Designing a minibinder against thiamine diphosphokinase

The target was thiamine diphosphokinase from the Bacteroidota/Chlorobiota group.

Target sequence: MRILILANGSEPSSGLLGSLREKCDRFVAADGGGNTALKMGFPPDTVIGDLDSFSHAGDFDGELIRDPGQETNDLEKALGLARSLKAVRVDVLGATGKRIDHTLKNLSVLQQFDPFFDTLAFYDDLFYTRILPRDFSLRLPPGHLVSLFPLSGKVEGIVTQGLRYPLNNEPLENGRRDGTSNETDEGPVRIQHTSGTLLFMTALAPGLL

Starting binder sequence: MTPEEKRAIANRIFFEIAGEEFAEEMDQLSEEEFTDLWSEVMELGKGLEDEEDFKEQARELIREFLKRVKEKR

In silico complex, binder last:
């Protein structure tokens, strides 16, 4: 099962939302993301959250799930639903942009929920963002933006192939060294690491959808 | 504009055009076809510094590329 979540960050382009909507089995909006989805003409199957920001709660034709929990944000609630539905792949729009404090929280949520899915990724009009497995490969055009970021402390044993600025059994560490503003070189990209939480950000490509 | 800004603009334009006019072609676009398109877009960006000129020419380039992909199939 493949689930699309739209949260209440920056509004994605209609093309990006439409492409991901066509590929998913369920479209879930997180609270105020429901307003965005309806405005764009892509009604979600489900709206979940405390529903205080969803202005159509009284006349929405799909499923409403009210979860007023104070300790979780609406993206966490939508991901909890995706987990209960046994989703294999989860694509998230609107987790970034607007307020930087919300973006930071959502990156923490990305780390919290990553172990429960084969693939959990954030999309915006600029980037594909995910936490990498220990051995990752992808083909991208040369000169394609790639950033590696040590999300939680230290990431060890990083070996890369296909990047302009390679790492050869080197660490990255939050607050000390990061790998932002790298780019693809020739051949497939391969990124390995032995421990830690390695965040991968790359410019969008069709193969990532 | 920086190269990163040109890339971001081009990516947004690509998904807008592909999603609206060439959804089927986008789903079937090979890695090599996308790499070819991207090379053309980046080459276009080297010659253009005005944002609106770049957007206009990138739209045309992307649309024509996707039309060629559609006609080939």
């Amino acid at each position: 099962m493949r689930i699309l979540i739209l949260a209440n960050g920056s509004e994605p382009s209609s093309g990006l939302l439409g492409s991901l909507r066509e590929k998913c089995d369920r479209f879930v909006a997180a609270d105020g993301g429901g307003n965005t989805a309806l405005k764009m003409g892509f009604p979600p199957d489900t709206v979940i959250g405390d529903l205080d920001s969803f202005s159509h709660a009284g006349d929405f034709d799909g499923e409403l799930i009210r979860d007023p929990g104070q300790e979780t944000n609406d993206l966490e609630k939508a991901l909890g639903l995706a987990r209960s539905l046994k989703a294999v792949r989860v694509d998230v729009l609107g987790a970034t942009g607007k307020r930087i404090d919300h973006t930071l929280k959502n990156l923490s949520v990305l780390q919290q929920f990553d172990p429960f899915f084969d693939t959990l990724a954030f999309y915006d009009d600029l980037f594909y963002t995910r936490i990498l497995p220990r051995d990752f490969s992808l083909r991208l055009p040369p000169g394609h933006l790639v950033s590696l970021f040590p999300l939680s402390g230290k990431v060890e044993g990083i070996v890369t192939q296909g990047l302009r600025y390679p790492l050869n059994n080197e660490p990255l560490e939050n607050g000390r060294r990061d790998g932002t503003s790298n780019e693809t070189d020739e051949g497939p990209v391969r990124i390995q690491h032995t421990s830690g939480t390695l965040l991968f950000m790359t410019a969008l490509a069709p193969g990532l959808l | 504009m920086t190269p990163e800004e040109k890339r971001a603009i081009a990516n947004r334009i690509f998904f807008e055009i592909a999603g609206e006019e060439f959804a089927e072609e986008m789903d079937q676009l090979s890695e090599e076809e996308f790499t070819d398109l991207w090379s053309e877009v980046m080459e276009l960006g080297k010659g253009l510094e005005d944002e609106e000129d770049f957007k206009e020419q990138a739209r045309e380039l992307i649309r024509e590329f996707l039309k060629r992909v559609k006609e080939k199939r």

All structures and binding outcomes here were estimated by computation, and none has been measured.

The first candidate carried R12L, replacing a charged side chain in the binder's first helix with a hydrophobic one. The starting design had no reliable placement on the target, so R12 had no partners that could be named. Predicted binding was reduced. The variant could not be placed reliably either, which left no structural explanation.

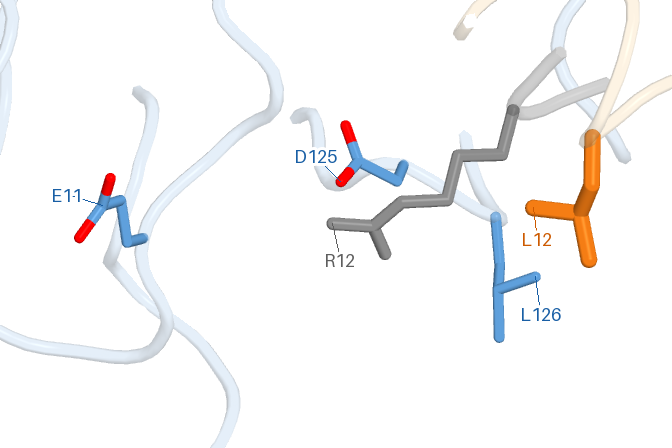
R12L near target E11, D125 and L126, with the old side chain in gray, the new one in orange and target residues in blue. In every panel, a dashed line is a polar contact in that particular model; the description keeps to bonds found in a majority of the models.

A8W and F15Y came together, enlarging two first-helix residues whose contacts were likewise undefined. The pair was predicted to be damaging. The binder's position remained uncertain, and the cost could not be assigned to either change.

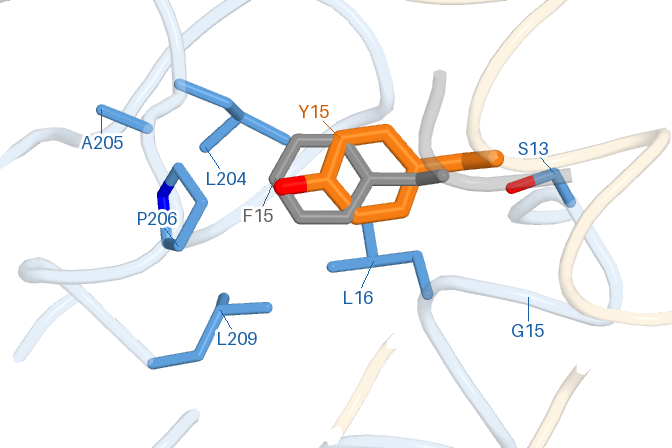
F15Y with target S13, G15, L16, L204, A205, P206 and L209.

In the second helix, T35I exchanged a threonine with no established partner for a similarly branched but nonpolar residue. Predicted binding was weaker than for the starting design. No dependable interface emerged to show why.

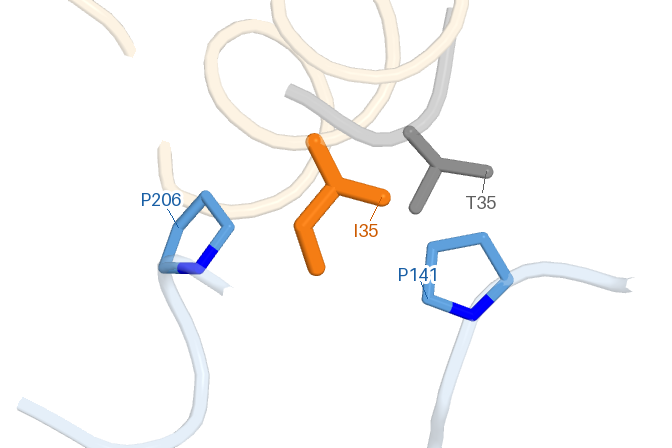
T35I near target P141 and P206, with the old binder laid onto the new pose.

The next candidate combined F15H and M26I in the first helix, where neither original residue had assignable contacts. Predicted binding was reduced, and the placement stayed unresolved. Histidine is more polar than phenylalanine, and branched isoleucine suits a helix less well than methionine, so either might have contributed.

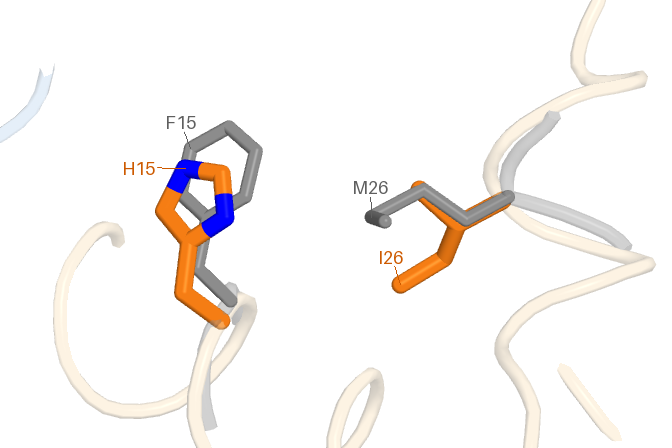
F15H and M26I, with the old binder laid onto the new pose and no target residue close enough to draw.

F34W put a larger aromatic ring in the second helix, at another position with no defined target partner. This was predicted to be damaging. The model still offered no trustworthy contacts to interpret.

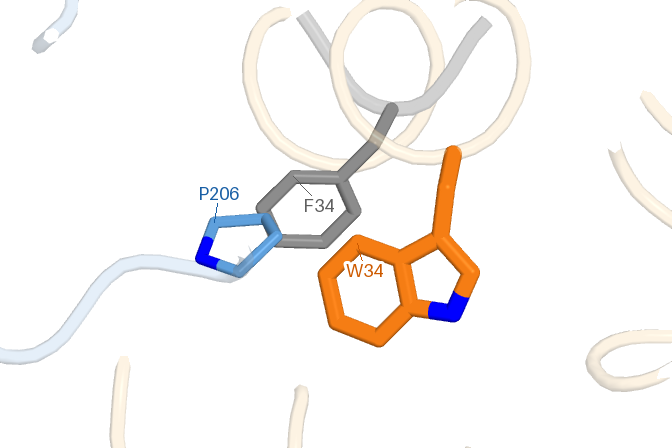
F34W beside target P206, with the old binder laid onto the new pose.

At the same position, F34M replaced the ring with a flexible hydrophobic chain. Predicted binding was again weaker, with no settled pose. Since both a larger and a more flexible residue fared worse, the shape of phenylalanine may have mattered, either to the binder's fold or to the target.

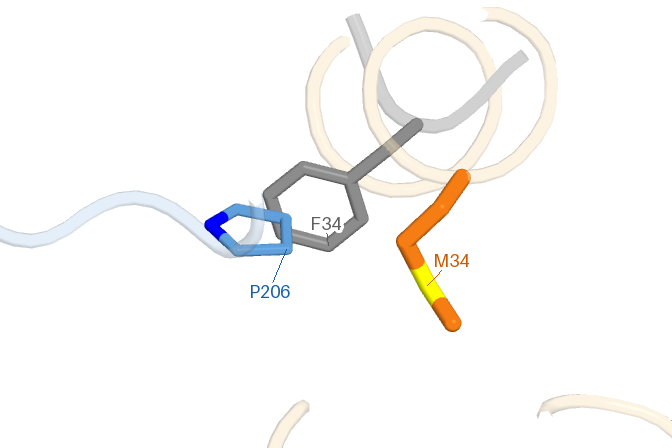
F34M beside target P206, with the old binder laid onto the new pose.

A8L, made alone, extended the small first-helix alanine, whose surroundings on the target were still unknown. Predicted binding improved, and this candidate became the current lead. The binder now had a credible pose, with L8 resting against target L126 and F127. Leucine probably reached a hydrophobic patch that alanine was too short to cover. Tryptophan had been tried here only alongside F15Y, so it did not establish a size limit.

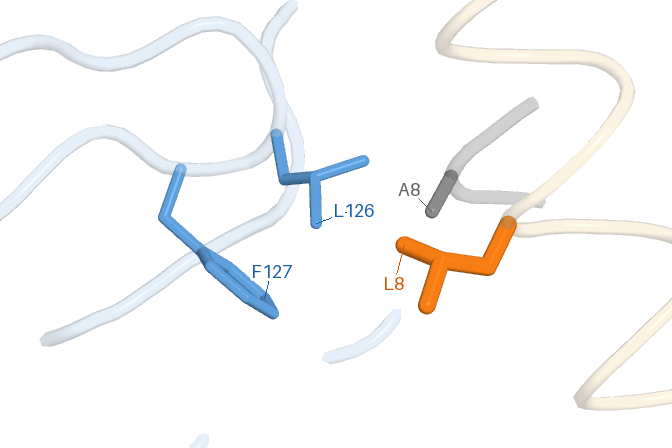
A8L with target L126 and F127.

On this background, R12N shortened and neutralized an arginine that lay against target L126. Predicted binding was essentially unchanged, and the A8L design remained the current lead. N12 kept the L126 contact and added a hydrogen bond to the backbone of target D125. Elsewhere, binder E4 no longer sat near the like charge of target E183, while binder W38 lost contact with target H144. These shifts may have offset one another, and the positive charge at position 12 appeared dispensable.

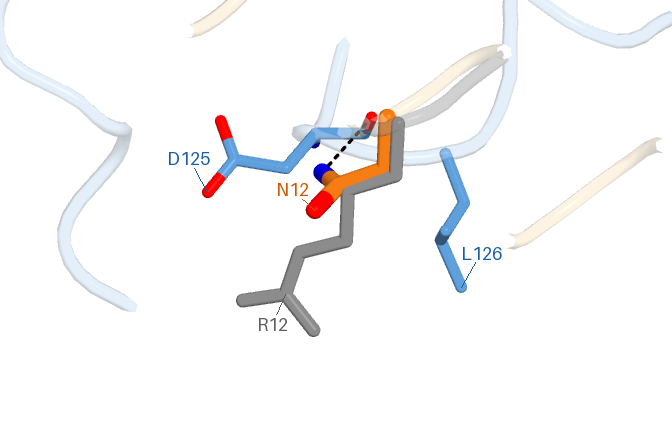
R12N with target D125 and L126.

F15I and D27Y were then combined. Binder F15 had nestled against target L204, A205, P206 and L209, while binder D27 formed a salt bridge with target K23 but also lay near the negative E22. Predicted binding was much weaker, and the binder lost its defined placement. A smaller, branched isoleucine may have covered the hydrophobic patch poorly, but removing the salt bridge or adding bulk at position 27 could also have been responsible.

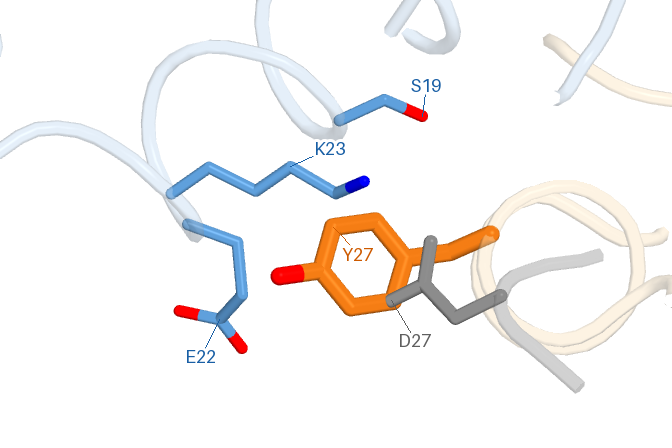
D27Y with target S19, E22 and K23.

T35Y introduced a large aromatic residue where the second-helix threonine had only grazed target P141 and P142. Predicted binding improved greatly, and the change joined A8L in the current lead. Y35 lay against target R139. Binder E32 also gained a salt bridge to R139, W38 met target A205, and E16 met target S13. Binder R7 lost its contacts with target G143 and E183, and E4 no longer lay close to E183.

Such widespread shifts suggested that the binder had reseated itself. A tyrosine ring offers a broad face to an arginine side chain and may have anchored the second helix. Isoleucine lacks that face and reach, although it had been tested before A8L was present.

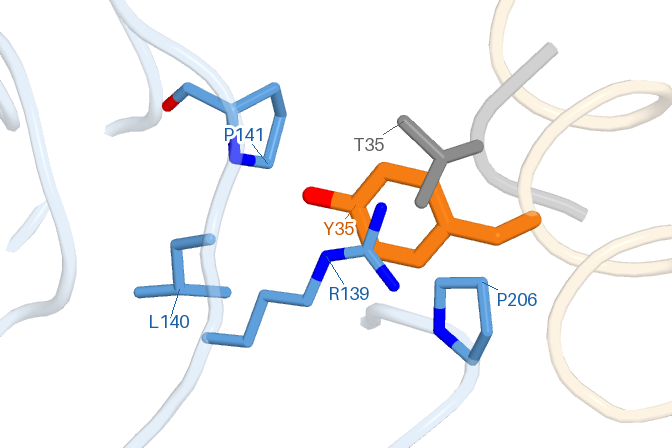
T35Y with target R139, L140, P141 and P206, with the old binder laid onto the new pose.

E16K reversed the charge of the first-helix glutamate that touched target S13. The change was predicted to be damaging and was not kept. K16 still touched S13, binder R7 regained its salt bridge with target E183, and binder E20 formed a hydrogen bond to the backbone of target S14. The contacts did not explain the loss, a reminder that additional polar interactions need not make a better design.

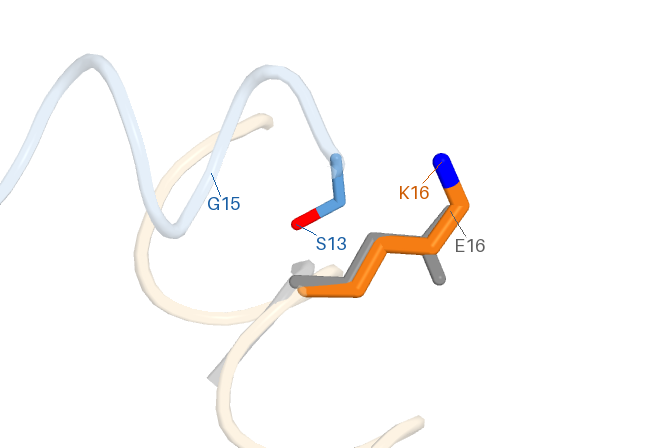
E16K with target S13 and G15.

Another candidate paired E16R with D27E. In the current lead, E16 contacted target S13 and D27 sat close to the like-charged target E22. Predicted binding was sharply reduced. R16 retained S13 and formed a salt bridge with target D125, and binder R7 again paired with target E183. E27, however, now pressed against E22 while keeping its negative charge. That repulsion may have added to a cost of making position 16 positive, as seen with lysine, but the two changes were not separated.

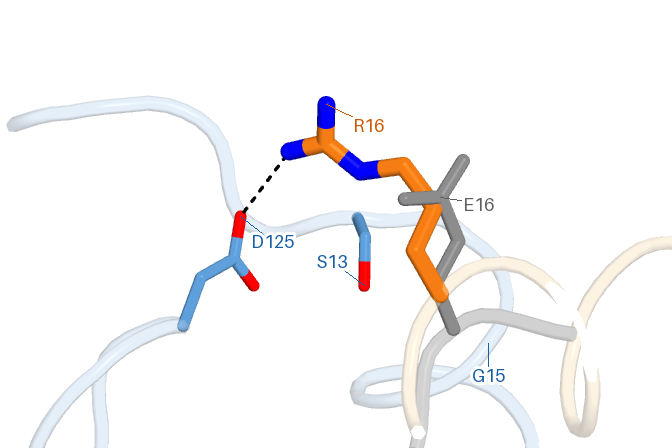
E16R with target S13, G15 and D125.

S39L replaced a second-helix serine that had no consistent contact with the target. It was predicted to be advantageous and was carried forward with A8L and T35Y. L39 reached target P141, one helical turn beyond Y35. Leucine likely extended the nonpolar face of the helix over the proline ring, and its preference for helices may also have helped.

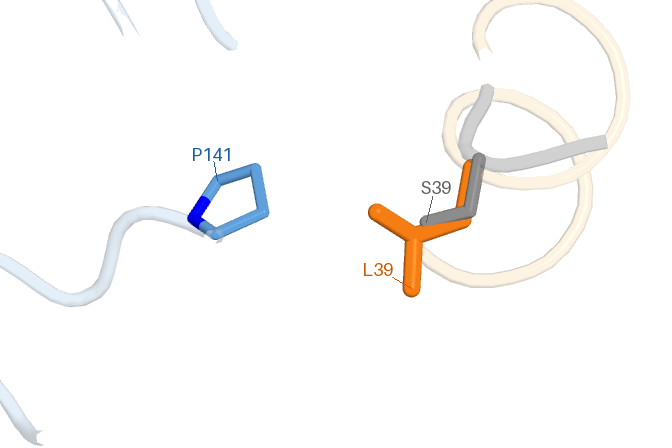
S39L with target P141.

N11I and E16T placed two branched residues in the first helix. Binder N11 had hydrogen bonded to the backbone of target L204, and E16 had rested against target S13. Predicted binding was far weaker, and the pose became unreliable. An isoleucine side chain cannot make the asparagine's hydrogen bond, and both new residues are less favorable in a helix. Either effect was plausible, and neither change could be singled out.

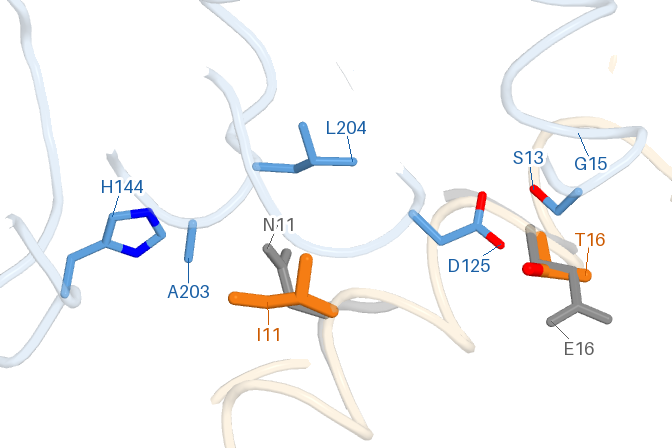
N11I and E16T with target S13, G15, D125, H144, A203 and L204.

R12K kept the positive charge of the binder arginine, which now contacted both target D125 and L126. The change was predicted to be tolerated, with no clear gain, so the current lead retained arginine. K12 touched the same residues. Together with R12N, this suggested that the position accepted various polar side chains. Leucine had fared worse, though only in the poorly placed starting design.

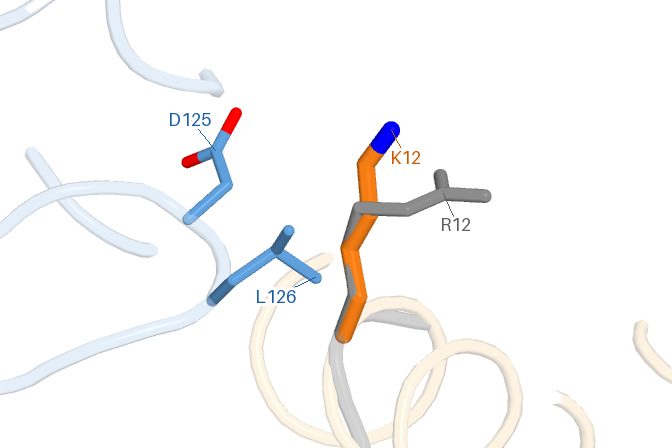
R12K with target D125 and L126.

R7Y and D27K altered opposite ends of the first helix. In the current lead, R7 hydrogen bonded to the backbone of target G143 and again had a salt bridge with target E183, while D27 remained near the negative target E22. Predicted binding was stronger, and both changes were kept. Y7 lay against target H144 and hydrogen bonded to it, K27 contacted E22 and formed a salt bridge with it, and binder E4 gained contact with target L145. Turning repulsion into attraction at position 27 was a plausible benefit, as was pairing a tyrosine ring with the histidine, but their individual shares were unknown.

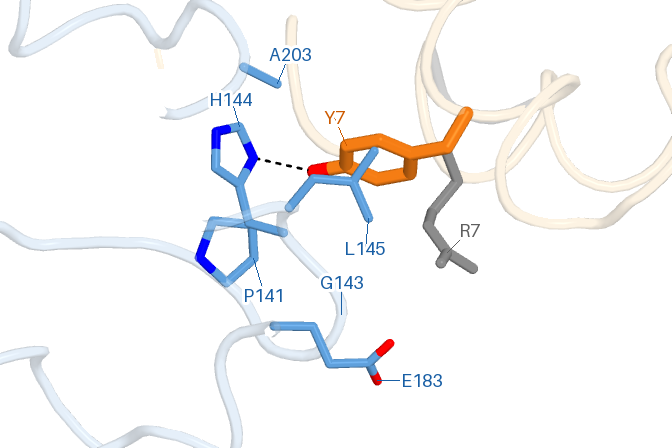
R7Y with target P141, G143, H144, L145, E183 and A203.

That candidate was the best of the run, carrying R7Y, A8L, D27K, T35Y and S39L. Its predicted binding was far stronger than that of the starting design, and its interface was modelled with confidence.

Final binder sequence: MTPEEKYLIANRIFFEIAGEEFAEEMKQLSEEEFYDLWLEVMELGKGLEDEEDFKEQARELIREFLKRVKEKR

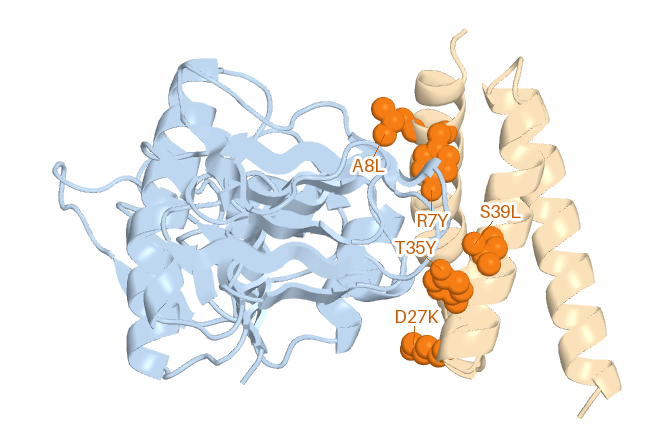
The final complex, with the target in pale blue, the binder in pale orange and the side chains that differ from the start as orange spheres.

For this target, the predictions favored two helices presenting hydrophobic and aromatic side chains. On the binder's first helix, that meant leucine at position 8 against target F127 and L145, and phenylalanine at 15 over target L204, A205, P206 and L209. On the second, F34 met target P206, Y35 met R139 and P206, W38 covered P141, H144, A205 and P206, and L39 met P141. The clearest evidence was for positions 8, 35 and 39, where single changes from small residues to larger ones improved predicted binding. W38 was never varied.

Around that core, the favored design matched polar groups to their target partners: binder N11 to the L204 backbone, E32 to R139, Y7 to H144 and K27 to E22, the latter two supported only as a pair. Binder E16 and E20 rested against target S13 and S14, while position 12 accepted arginine, lysine or asparagine.

The predictions argued against a positive residue at position 16 and, in the starting design, against tryptophan or methionine at 34, isoleucine at 35 and leucine at 12. More tentatively, because those changes always came in pairs, they discouraged replacing F15 or N11, or placing an acidic side chain against target E22.